Q: The target is an mRNA interferase from Bacillota, a type of bacterial toxin that cleaves RNA, and the binder is a helical minibinder of 75 residues.

Target sequence: MMIKRGDVYYADLAGVKGSEQGGIRPVVVVQNDKGNRYSKTIIVAPISKKMSKPPIPTHVIFSNSALSYVSMILCEQLRTIDKSRLGQWICTLDKKTMEKIDHAIMVSLSL

Starting binder: MSKEYRKDYEELKRNMEKYKETPEFEQYVKTFEQQVKNLEENENNFSKDFREFLKKLKELLKELKEALKAKKAAQ

Folding the sequences together gives this model.
Amino acid sequence: MMIKRGDVYYADLAGVKGSEQGGIRPVVVVQNDKGNRYSKTIIVAPISKKMSKPPIPTHVIFSNSALSYVSMILCEQLRTIDKSRLGQWICTLDKKTMEKIDHAIMVSLSL
Amino acid sequence: MSKEYRKDYEELKRNMEKYKETPEFEQYVKTFEQQVKNLEENENNFSKDFREFLKKLKELLKELKEALKAKKAAQ
């Protein structure tokens, strides 16, 4: 399986606490492609269809026909997961959306 | 617009009312404005249901900008 930055997969995020996004849900790969090729783990951001989340700069809204709903990428909830948790590929995000994710990650990490 | 989007809109509106009382209110309004502008860039690619939701978000943004202006004038 060739995993690339910007790919969206269903992933099993397992159990979580509180406001953390868990369970089987879409995620976007945000790890660089050298890591995607050589590491057993991958860094992802979870995707939620809930549009009521607060308007903070770490939230990126996007739409893609492969997902039935407009969705929000939660760049403050970055997770490192084993590649074996990745399920079905859904789509690959466009360049403009990935640029917004880049900015949201910089905000989340104070870079 | 769908029942899910209506529920989300109403929850967001209630939360923004609560945020008016916080020192972060101006930042929330500015961030919300940027999010709406980003959505407007792709409005024609959205479903009819989401375009109706986006219309409600624009209305809410206008209300919040007026509230922010009023808050600043009272300071």

Where does the binder sit?

A: It covers the target's proline-rich loop from Lys49 to Pro57, strand residues including Ile61, Ser63 and Val70, and a charged patch of Asp94, Lys96 and Lys100. All structures and outcomes here come from a structural model, so they are plausible predictions that no measurement has verified.

Q: The first round is Asp8Ala, in the binder's first helix. What happens?

A: Predicted affinity is far higher. Asp8 lies against target Met51 and Ser52 and hydrogen-bonds to the Met51 backbone. With Ala8 the binder shifts, bringing the methyl group onto target Val70. Binder Glu4 and Tyr5 reach target Tyr69, and Tyr5 bonds to target Ser63, although binder Glu11 loses its links to target Lys50 and Ser52. A small nonpolar side chain probably lets the helix settle on a surface that suits a carboxylate poorly. The mutation is carried forward.

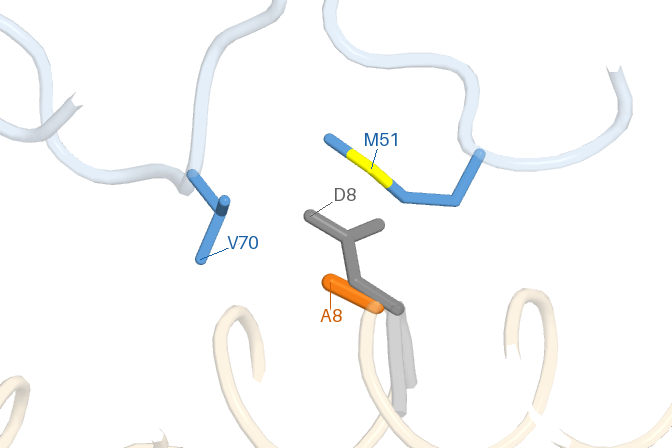
Asp8Ala with the old binder laid onto the new pose, showing the old side chain in gray, the new in orange, and target Met51 and Val70 in blue. In every panel, a dashed line is a polar contact in that particular model; the text follows the consensus of the predictions, so the two can differ.

Q: What about Asn15Ala, further along that helix?

A: It is predicted to be tolerated, with little change, and is not kept. Asn15 hydrogen-bonds to the backbone of target Ser52 and Lys53, whereas alanine simply rests against both. Those bonds may be worth little more than the bonds to water they replace.

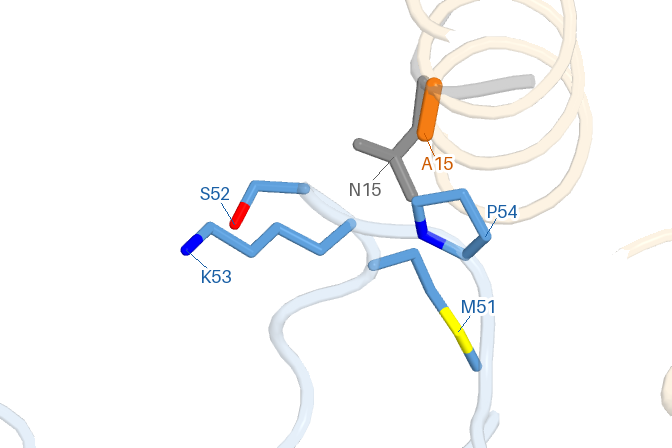
Asn15Ala beside target Met51, Ser52, Lys53 and Pro54.

Q: And Asn42Asp, in the loop after the binder's second helix?

A: Predicted affinity is about the same, so the best design so far stands. Asn42 hydrogen-bonds to target Asp94 and Thr97. Aspartate bonds to the backbone of target Ser63 instead, with its negative charge near that of Asp94. Binder Asn44 picks up a bond to Asp94, so gains and losses may cancel.

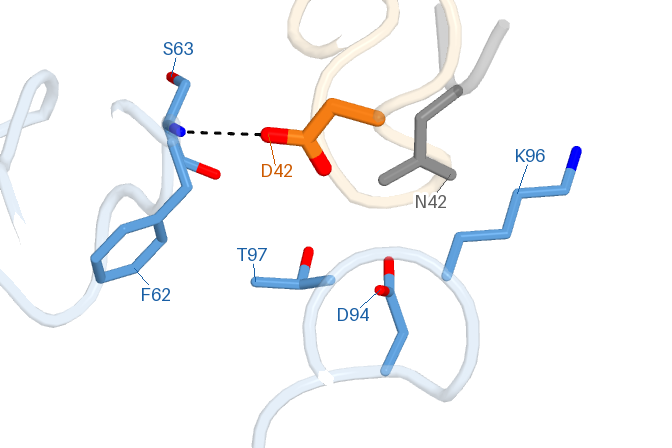
Asn42Asp with target Phe62, Ser63, Asp94, Lys96 and Thr97.

Q: How does Tyr19Met, in the first helix, fare with Asn38Glu, in the second?

A: The pair is predicted to be severely damaging. Beforehand, Tyr19 lies on target Pro54 and Asn38 hydrogen-bonds to target Lys100. Glutamate might seem a natural partner for that lysine, but the variant cannot be placed reliably on the target, so no new contacts explain the drop.

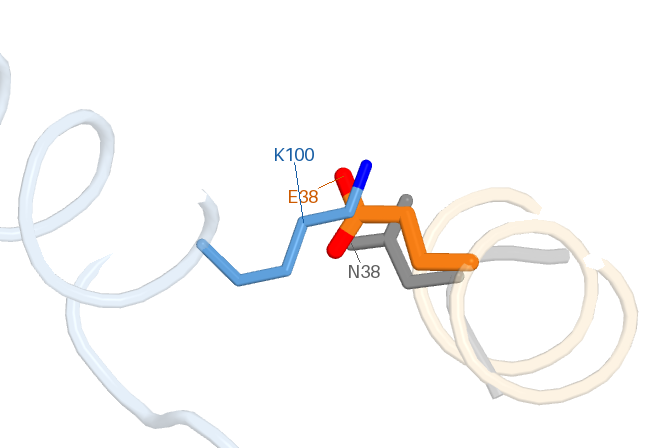
Asn38Glu near target Lys100, with the variant laid onto the earlier design's pose.

Q: What comes of Leu12Val with Asn42Trp?

A: This variant is predicted to bind far worse. Leu12, in the first helix, touches target Met51, and Asn42 bonds within the target's charged patch. Valine shortens the hydrophobic reach and tryptophan brings bulk to a polar spot. Either could be responsible, since the variant's position is too uncertain to interpret.

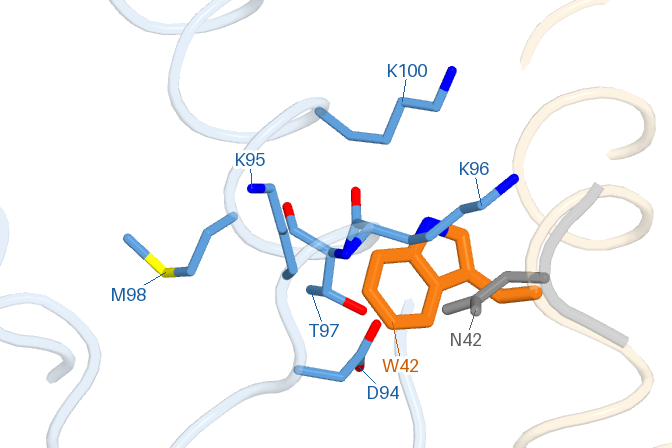
Asn42Trp laid onto the earlier design's pose, with target Asp94, Lys96, Thr97 and Lys100.

Q: Suppose Asn15Ala returns, together with Phe46Asn in the binder's loop?

A: Together they are predicted to be advantageous, and both are kept. Ala15 trades the backbone hydrogen bonds for contact with target Lys53 and Pro54. Phe46 only grazes target Ser63, and Asn46 has no lasting partner on the target. Elsewhere, binder Leu12 gains target Pro55, and binder Gln35 bonds to the backbone of target Ile61. Since Asn15Ala alone changes little, the gain seems to need Phe46Asn, perhaps because a polar residue suits this loop better than an underused aromatic ring.

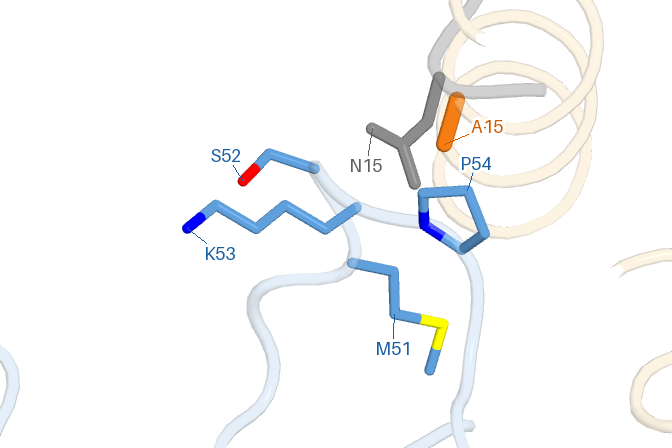
Asn15Ala against target Met51, Ser52, Lys53 and Pro54.

Q: What do Tyr19Ser and, in the third helix, Phe50Tyr do?

A: Predicted affinity is higher, making this the best design so far. Serine still touches target Pro54, so that contact needs no large ring. Tyr50 lies against target Ser63 as phenylalanine does, and its hydroxyl may suit the polar surroundings. A salt bridge also appears between binder Glu43 and target Lys96. Neither mutation can be credited alone.

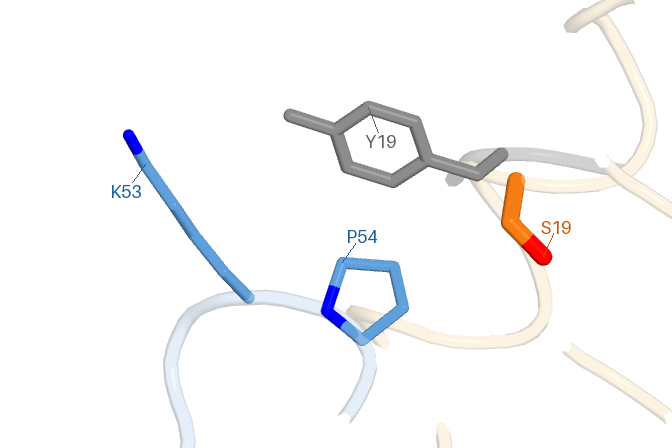
Tyr19Ser next to target Lys53 and Pro54.

Q: How about Tyr28Trp, in the second helix?

A: It is predicted to be very damaging. Tyr28 rests on target Pro54. Tryptophan keeps that contact and adds target Ile56, while binder Ser19 loses Pro54. The larger ring may disturb how the two helices meet the target loop, though the contacts hardly account for so large a drop.

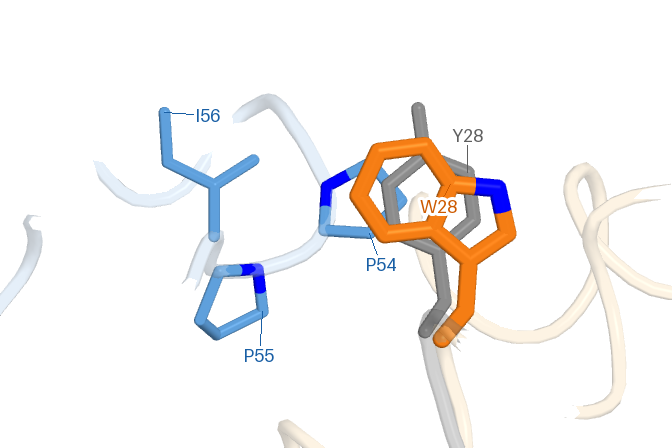
Tyr28Trp with target Pro54, Pro55 and Ile56.

Q: And Leu12Ile combined with Gln35Tyr?

A: Predicted affinity is much lower. In the best design so far, Leu12 spans target Met51, Pro55 and Ile61, while Gln35, from the second helix, hydrogen-bonds to the backbone of target His59 and Ile61. The variant has no dependable placement. Tyrosine cannot copy an amide's bonding pattern, and isoleucine branches closer to the backbone than leucine, so either might spoil the fit.

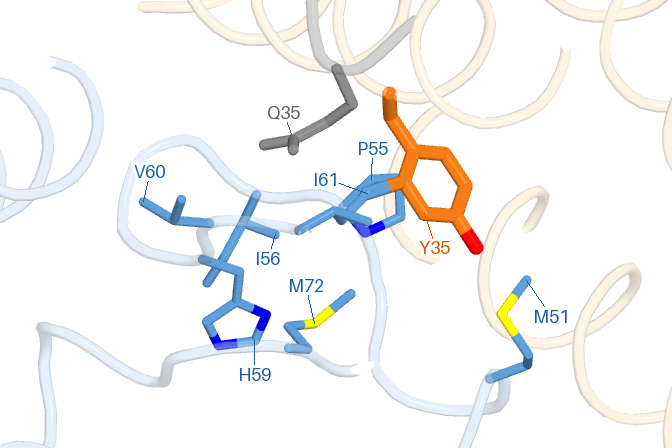
Gln35Tyr among target Met51, Pro55, His59, Ile61 and Met72.

Q: What happens with Thr31Tyr and Asn38Asp, both in the second helix?

A: The design is predicted to bind far worse. Tyr31 touches target Pro55, Ile56 and Pro57 just as threonine does, and Asp38 adds a salt bridge to the existing contact with target Lys100. However, binder Ala8 leaves target Val70, binder Leu12 leaves target Ile61, and binder Glu43 loses target Lys96. One new charge pair apparently cannot make up for a disturbed fit elsewhere.

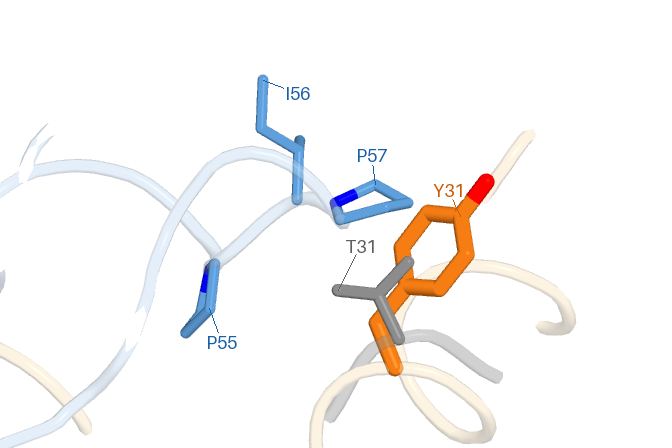
Thr31Tyr beside target Pro55, Ile56 and Pro57.

Q: Glu11Leu and Gln35Phe both add hydrophobic side chains. What is the result?

A: The combination is predicted to be strongly damaging. Leu11, in the first helix, still touches target Met51 but lacks glutamate's hydrogen bond to its backbone. Phe35 contacts target Pro55, Ile61 and Met72 but gives up glutamine's backbone bonds. The first helix also loses contacts with target Tyr69, Val70 and Ile61. This suggests that nonpolar surface is a poor substitute where the target's backbone needs a polar partner.

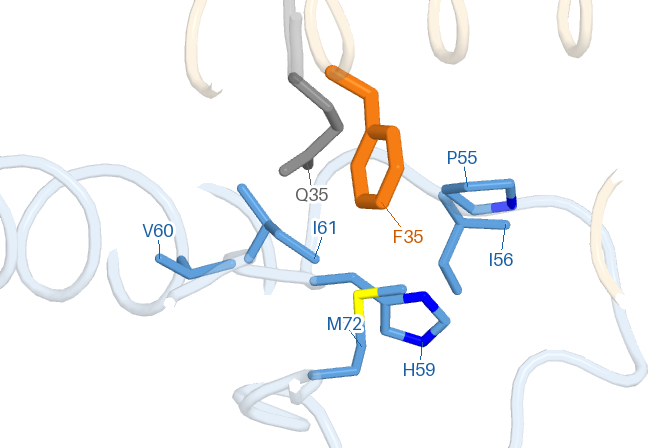
Gln35Phe among target Pro55, His59, Ile61 and Met72.

Q: What about Asn38Glu paired with Tyr50Thr?

A: Predicted affinity is far lower. Glu38 touches target Lys100, as asparagine does, without forming a salt bridge. The shorter Thr50 scarcely reaches target Ser63, where tyrosine rests. Binder Leu12 exchanges its packing against target Met51 and Pro55 for a backbone hydrogen bond to Met51. The binder seems to sit differently, and either mutation could be the cause.

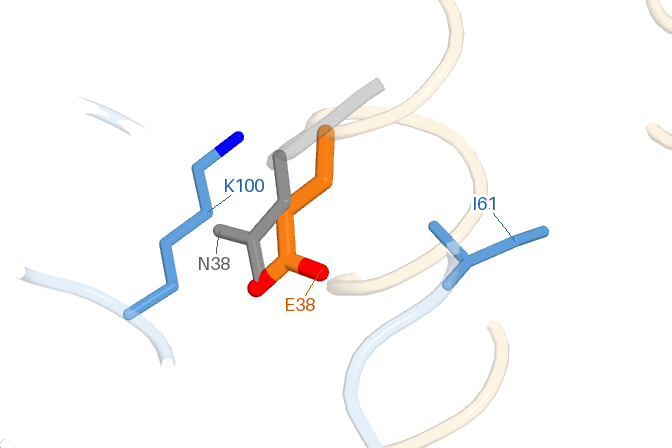
Asn38Glu with target Ile61 and Lys100.

Q: How do Ala15Val and the loop mutation Asn44Ser fare?

A: They are predicted to be tolerated, with no clear gain, and are not carried forward. Valine keeps alanine's contacts with target Lys53 and Pro54 and adds Ser52, while Ser44 preserves the hydrogen bond to target Asp94. Each appears to do much the same job as the residue it replaces.

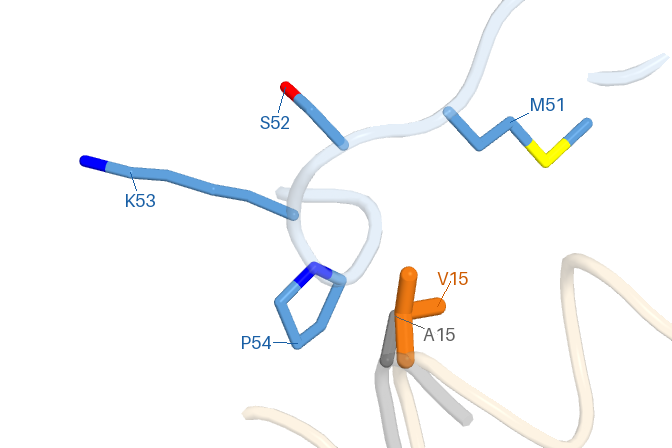
Ala15Val beside target Met51, Ser52, Lys53 and Pro54.

Q: And Tyr5Thr with Ala8Met, early in the first helix?

A: That variant is predicted to bind much worse. Thr5 keeps contact with target Val70 and bonds to its backbone, but loses tyrosine's hold on target Ser63 and Tyr69. Met8 extends beyond Val70 to target Met51 and Ser71. Further away, binder Leu12 loses target Ile61 and binder Thr31 loses target Pro55. Reversing the large and small side chains may tilt the binder.

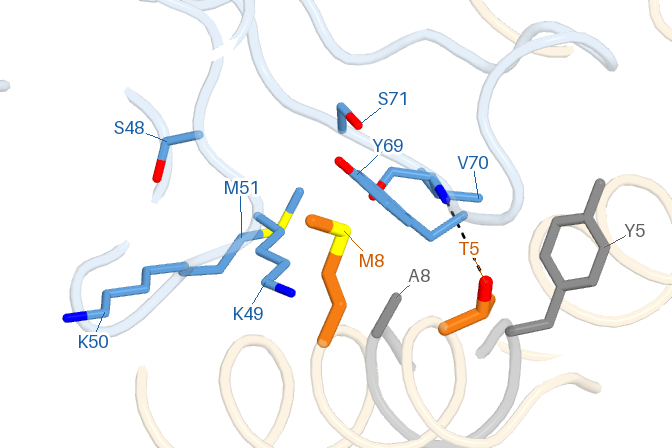
Ala8Met and Tyr5Thr with target Met51, Tyr69, Val70, Ser71 and their neighbours.

Q: What does a round with Ala15Phe and Thr31Val give?

A: Predicted affinity is lower. Valine, close to threonine in shape, keeps the contacts with target Pro55, Ile56 and Pro57. Phe15 lies on target Pro54 and Pro55, where alanine touches Lys53 and Pro54, and binder Leu12 loses target Pro55 and Ile61. The ring may displace the leucine, though the valine could also contribute.

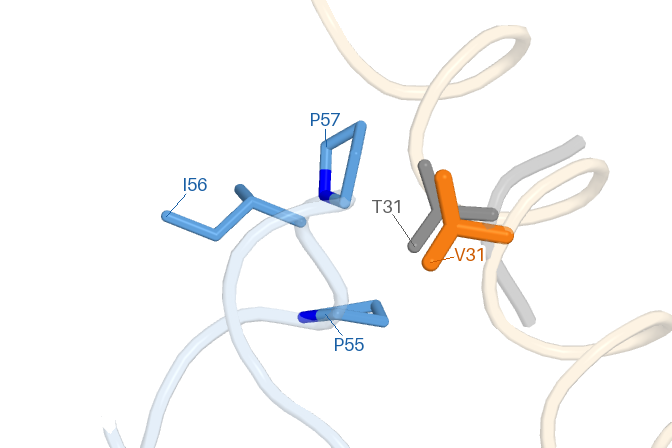
Thr31Val against target Pro55, Ile56 and Pro57.

Q: What about Tyr28Ile on its own?

A: It is predicted to be damaging. Isoleucine still touches target Pro54, but binder Ser19 loses that proline and binder Leu12 loses target Met51 and Ile61. With both a larger and a smaller replacement disfavored, tyrosine's particular shape probably helps seat the neighbouring helix.

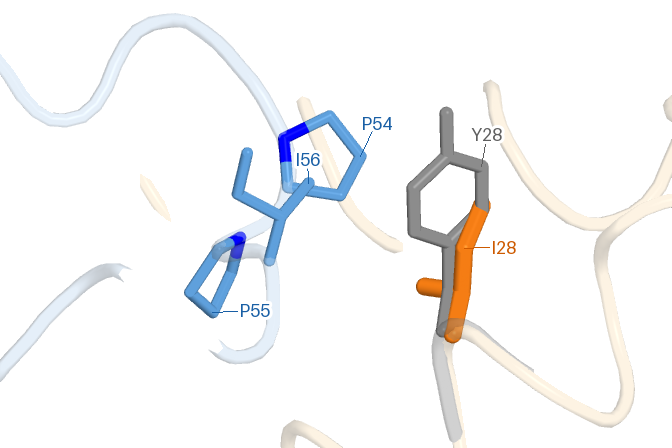
Tyr28Ile with target Pro54, Pro55 and Ile56.

Q: How does the binder respond to Glu11Arg with Thr31Arg?

A: It is predicted to bind far worse. Glu11 otherwise bonds to the backbone of target Met51, and Thr31 fits against target Pro55 to Pro57. No trustworthy arrangement emerges for the variant. Long positive side chains may suit this lysine-bearing target loop poorly, but that is conjecture.

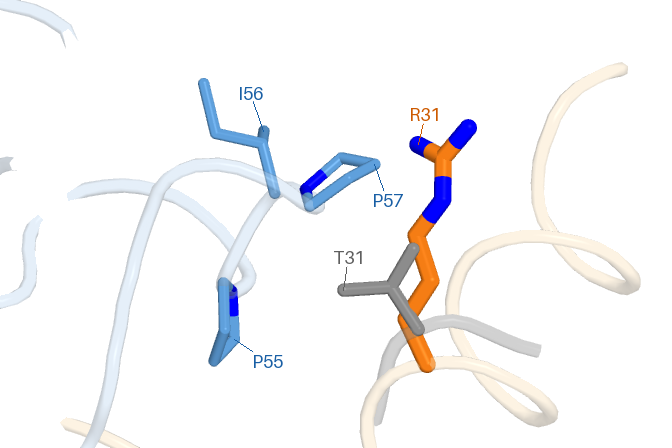
Thr31Arg near target Pro55, Ile56 and Pro57.

Q: And Tyr28Ile together with Glu41Gln, at the end of the second helix?

A: This pair is predicted to be severely damaging. Ile28 stays on target Pro54, with the same losses at binder Leu12 and Ser19 as before. Glu41 has a salt bridge to target Lys100 and a backbone hydrogen bond to target Lys96, whereas Gln41 merely brushes Lys96. Because Tyr28Ile alone costs less, removing the charge probably adds to the harm.

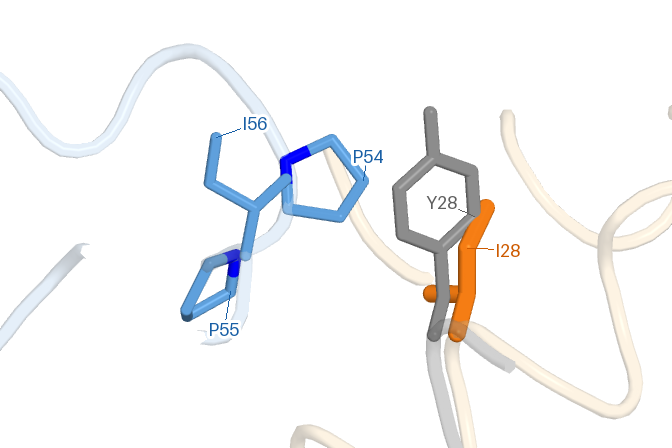
Tyr28Ile beside target Pro54, Pro55 and Ile56.

Q: Which design comes out best overall?

A: The one carrying Asp8Ala, Asn15Ala, Tyr19Ser, Phe46Asn and Phe50Tyr. It is predicted to bind far better than the start, and its interface is modelled with confidence.

Its sequence: MSKEYRKAYEELKRAMEKSKETPEFEQYVKTFEQQVKNLEENENNNSKDYREFLKKLKELLKELKEALKAKKAAQ

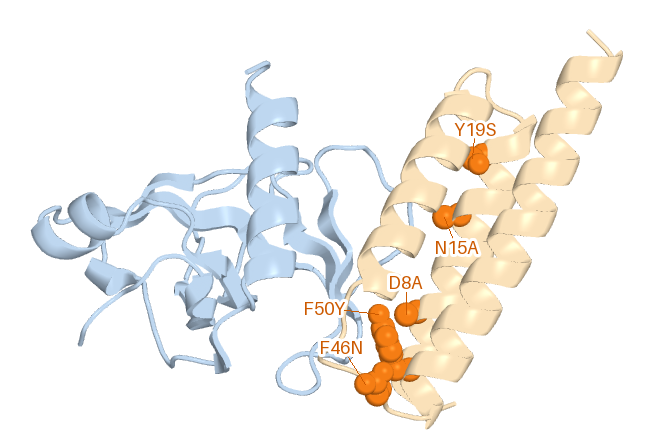
The whole final complex, with the target pale blue, the binder pale orange, and side chains that differ from the start as orange spheres.

Q: So what does this target want from a binder?

A: On the binder's first helix, the predictions favor a small nonpolar residue at position 8 against target Val70, the clearest single gain. Around it they favor Tyr5 reaching target Ser63 and Tyr69, Glu11 bonding to the backbone of target Met51, and Leu12 spanning target Met51, Pro55 and Ile61. Small side chains suffice at binder positions 15 and 19, beside target Pro54.

On the second helix, they favor Tyr28 and a compact Thr31 along the target's proline-rich loop, the Gln35 amide against the target's strand backbone, and a negative Glu41 facing target Lys100. Beyond that come a polar binder loop and Tyr50 against target Ser63. Many of these preferences rest on paired mutations and are correspondingly less certain.

The predictions disfavor tryptophan or isoleucine at binder position 28, as well as the combinations that put bulky residues at 8, 15, 31, 35 or 42, or an acid at 38. Extra local contacts often accompany lower predicted affinity when binder Ala8 or Leu12 loses its hydrophobic partners, so a mutation is best judged by its effect across the whole interface.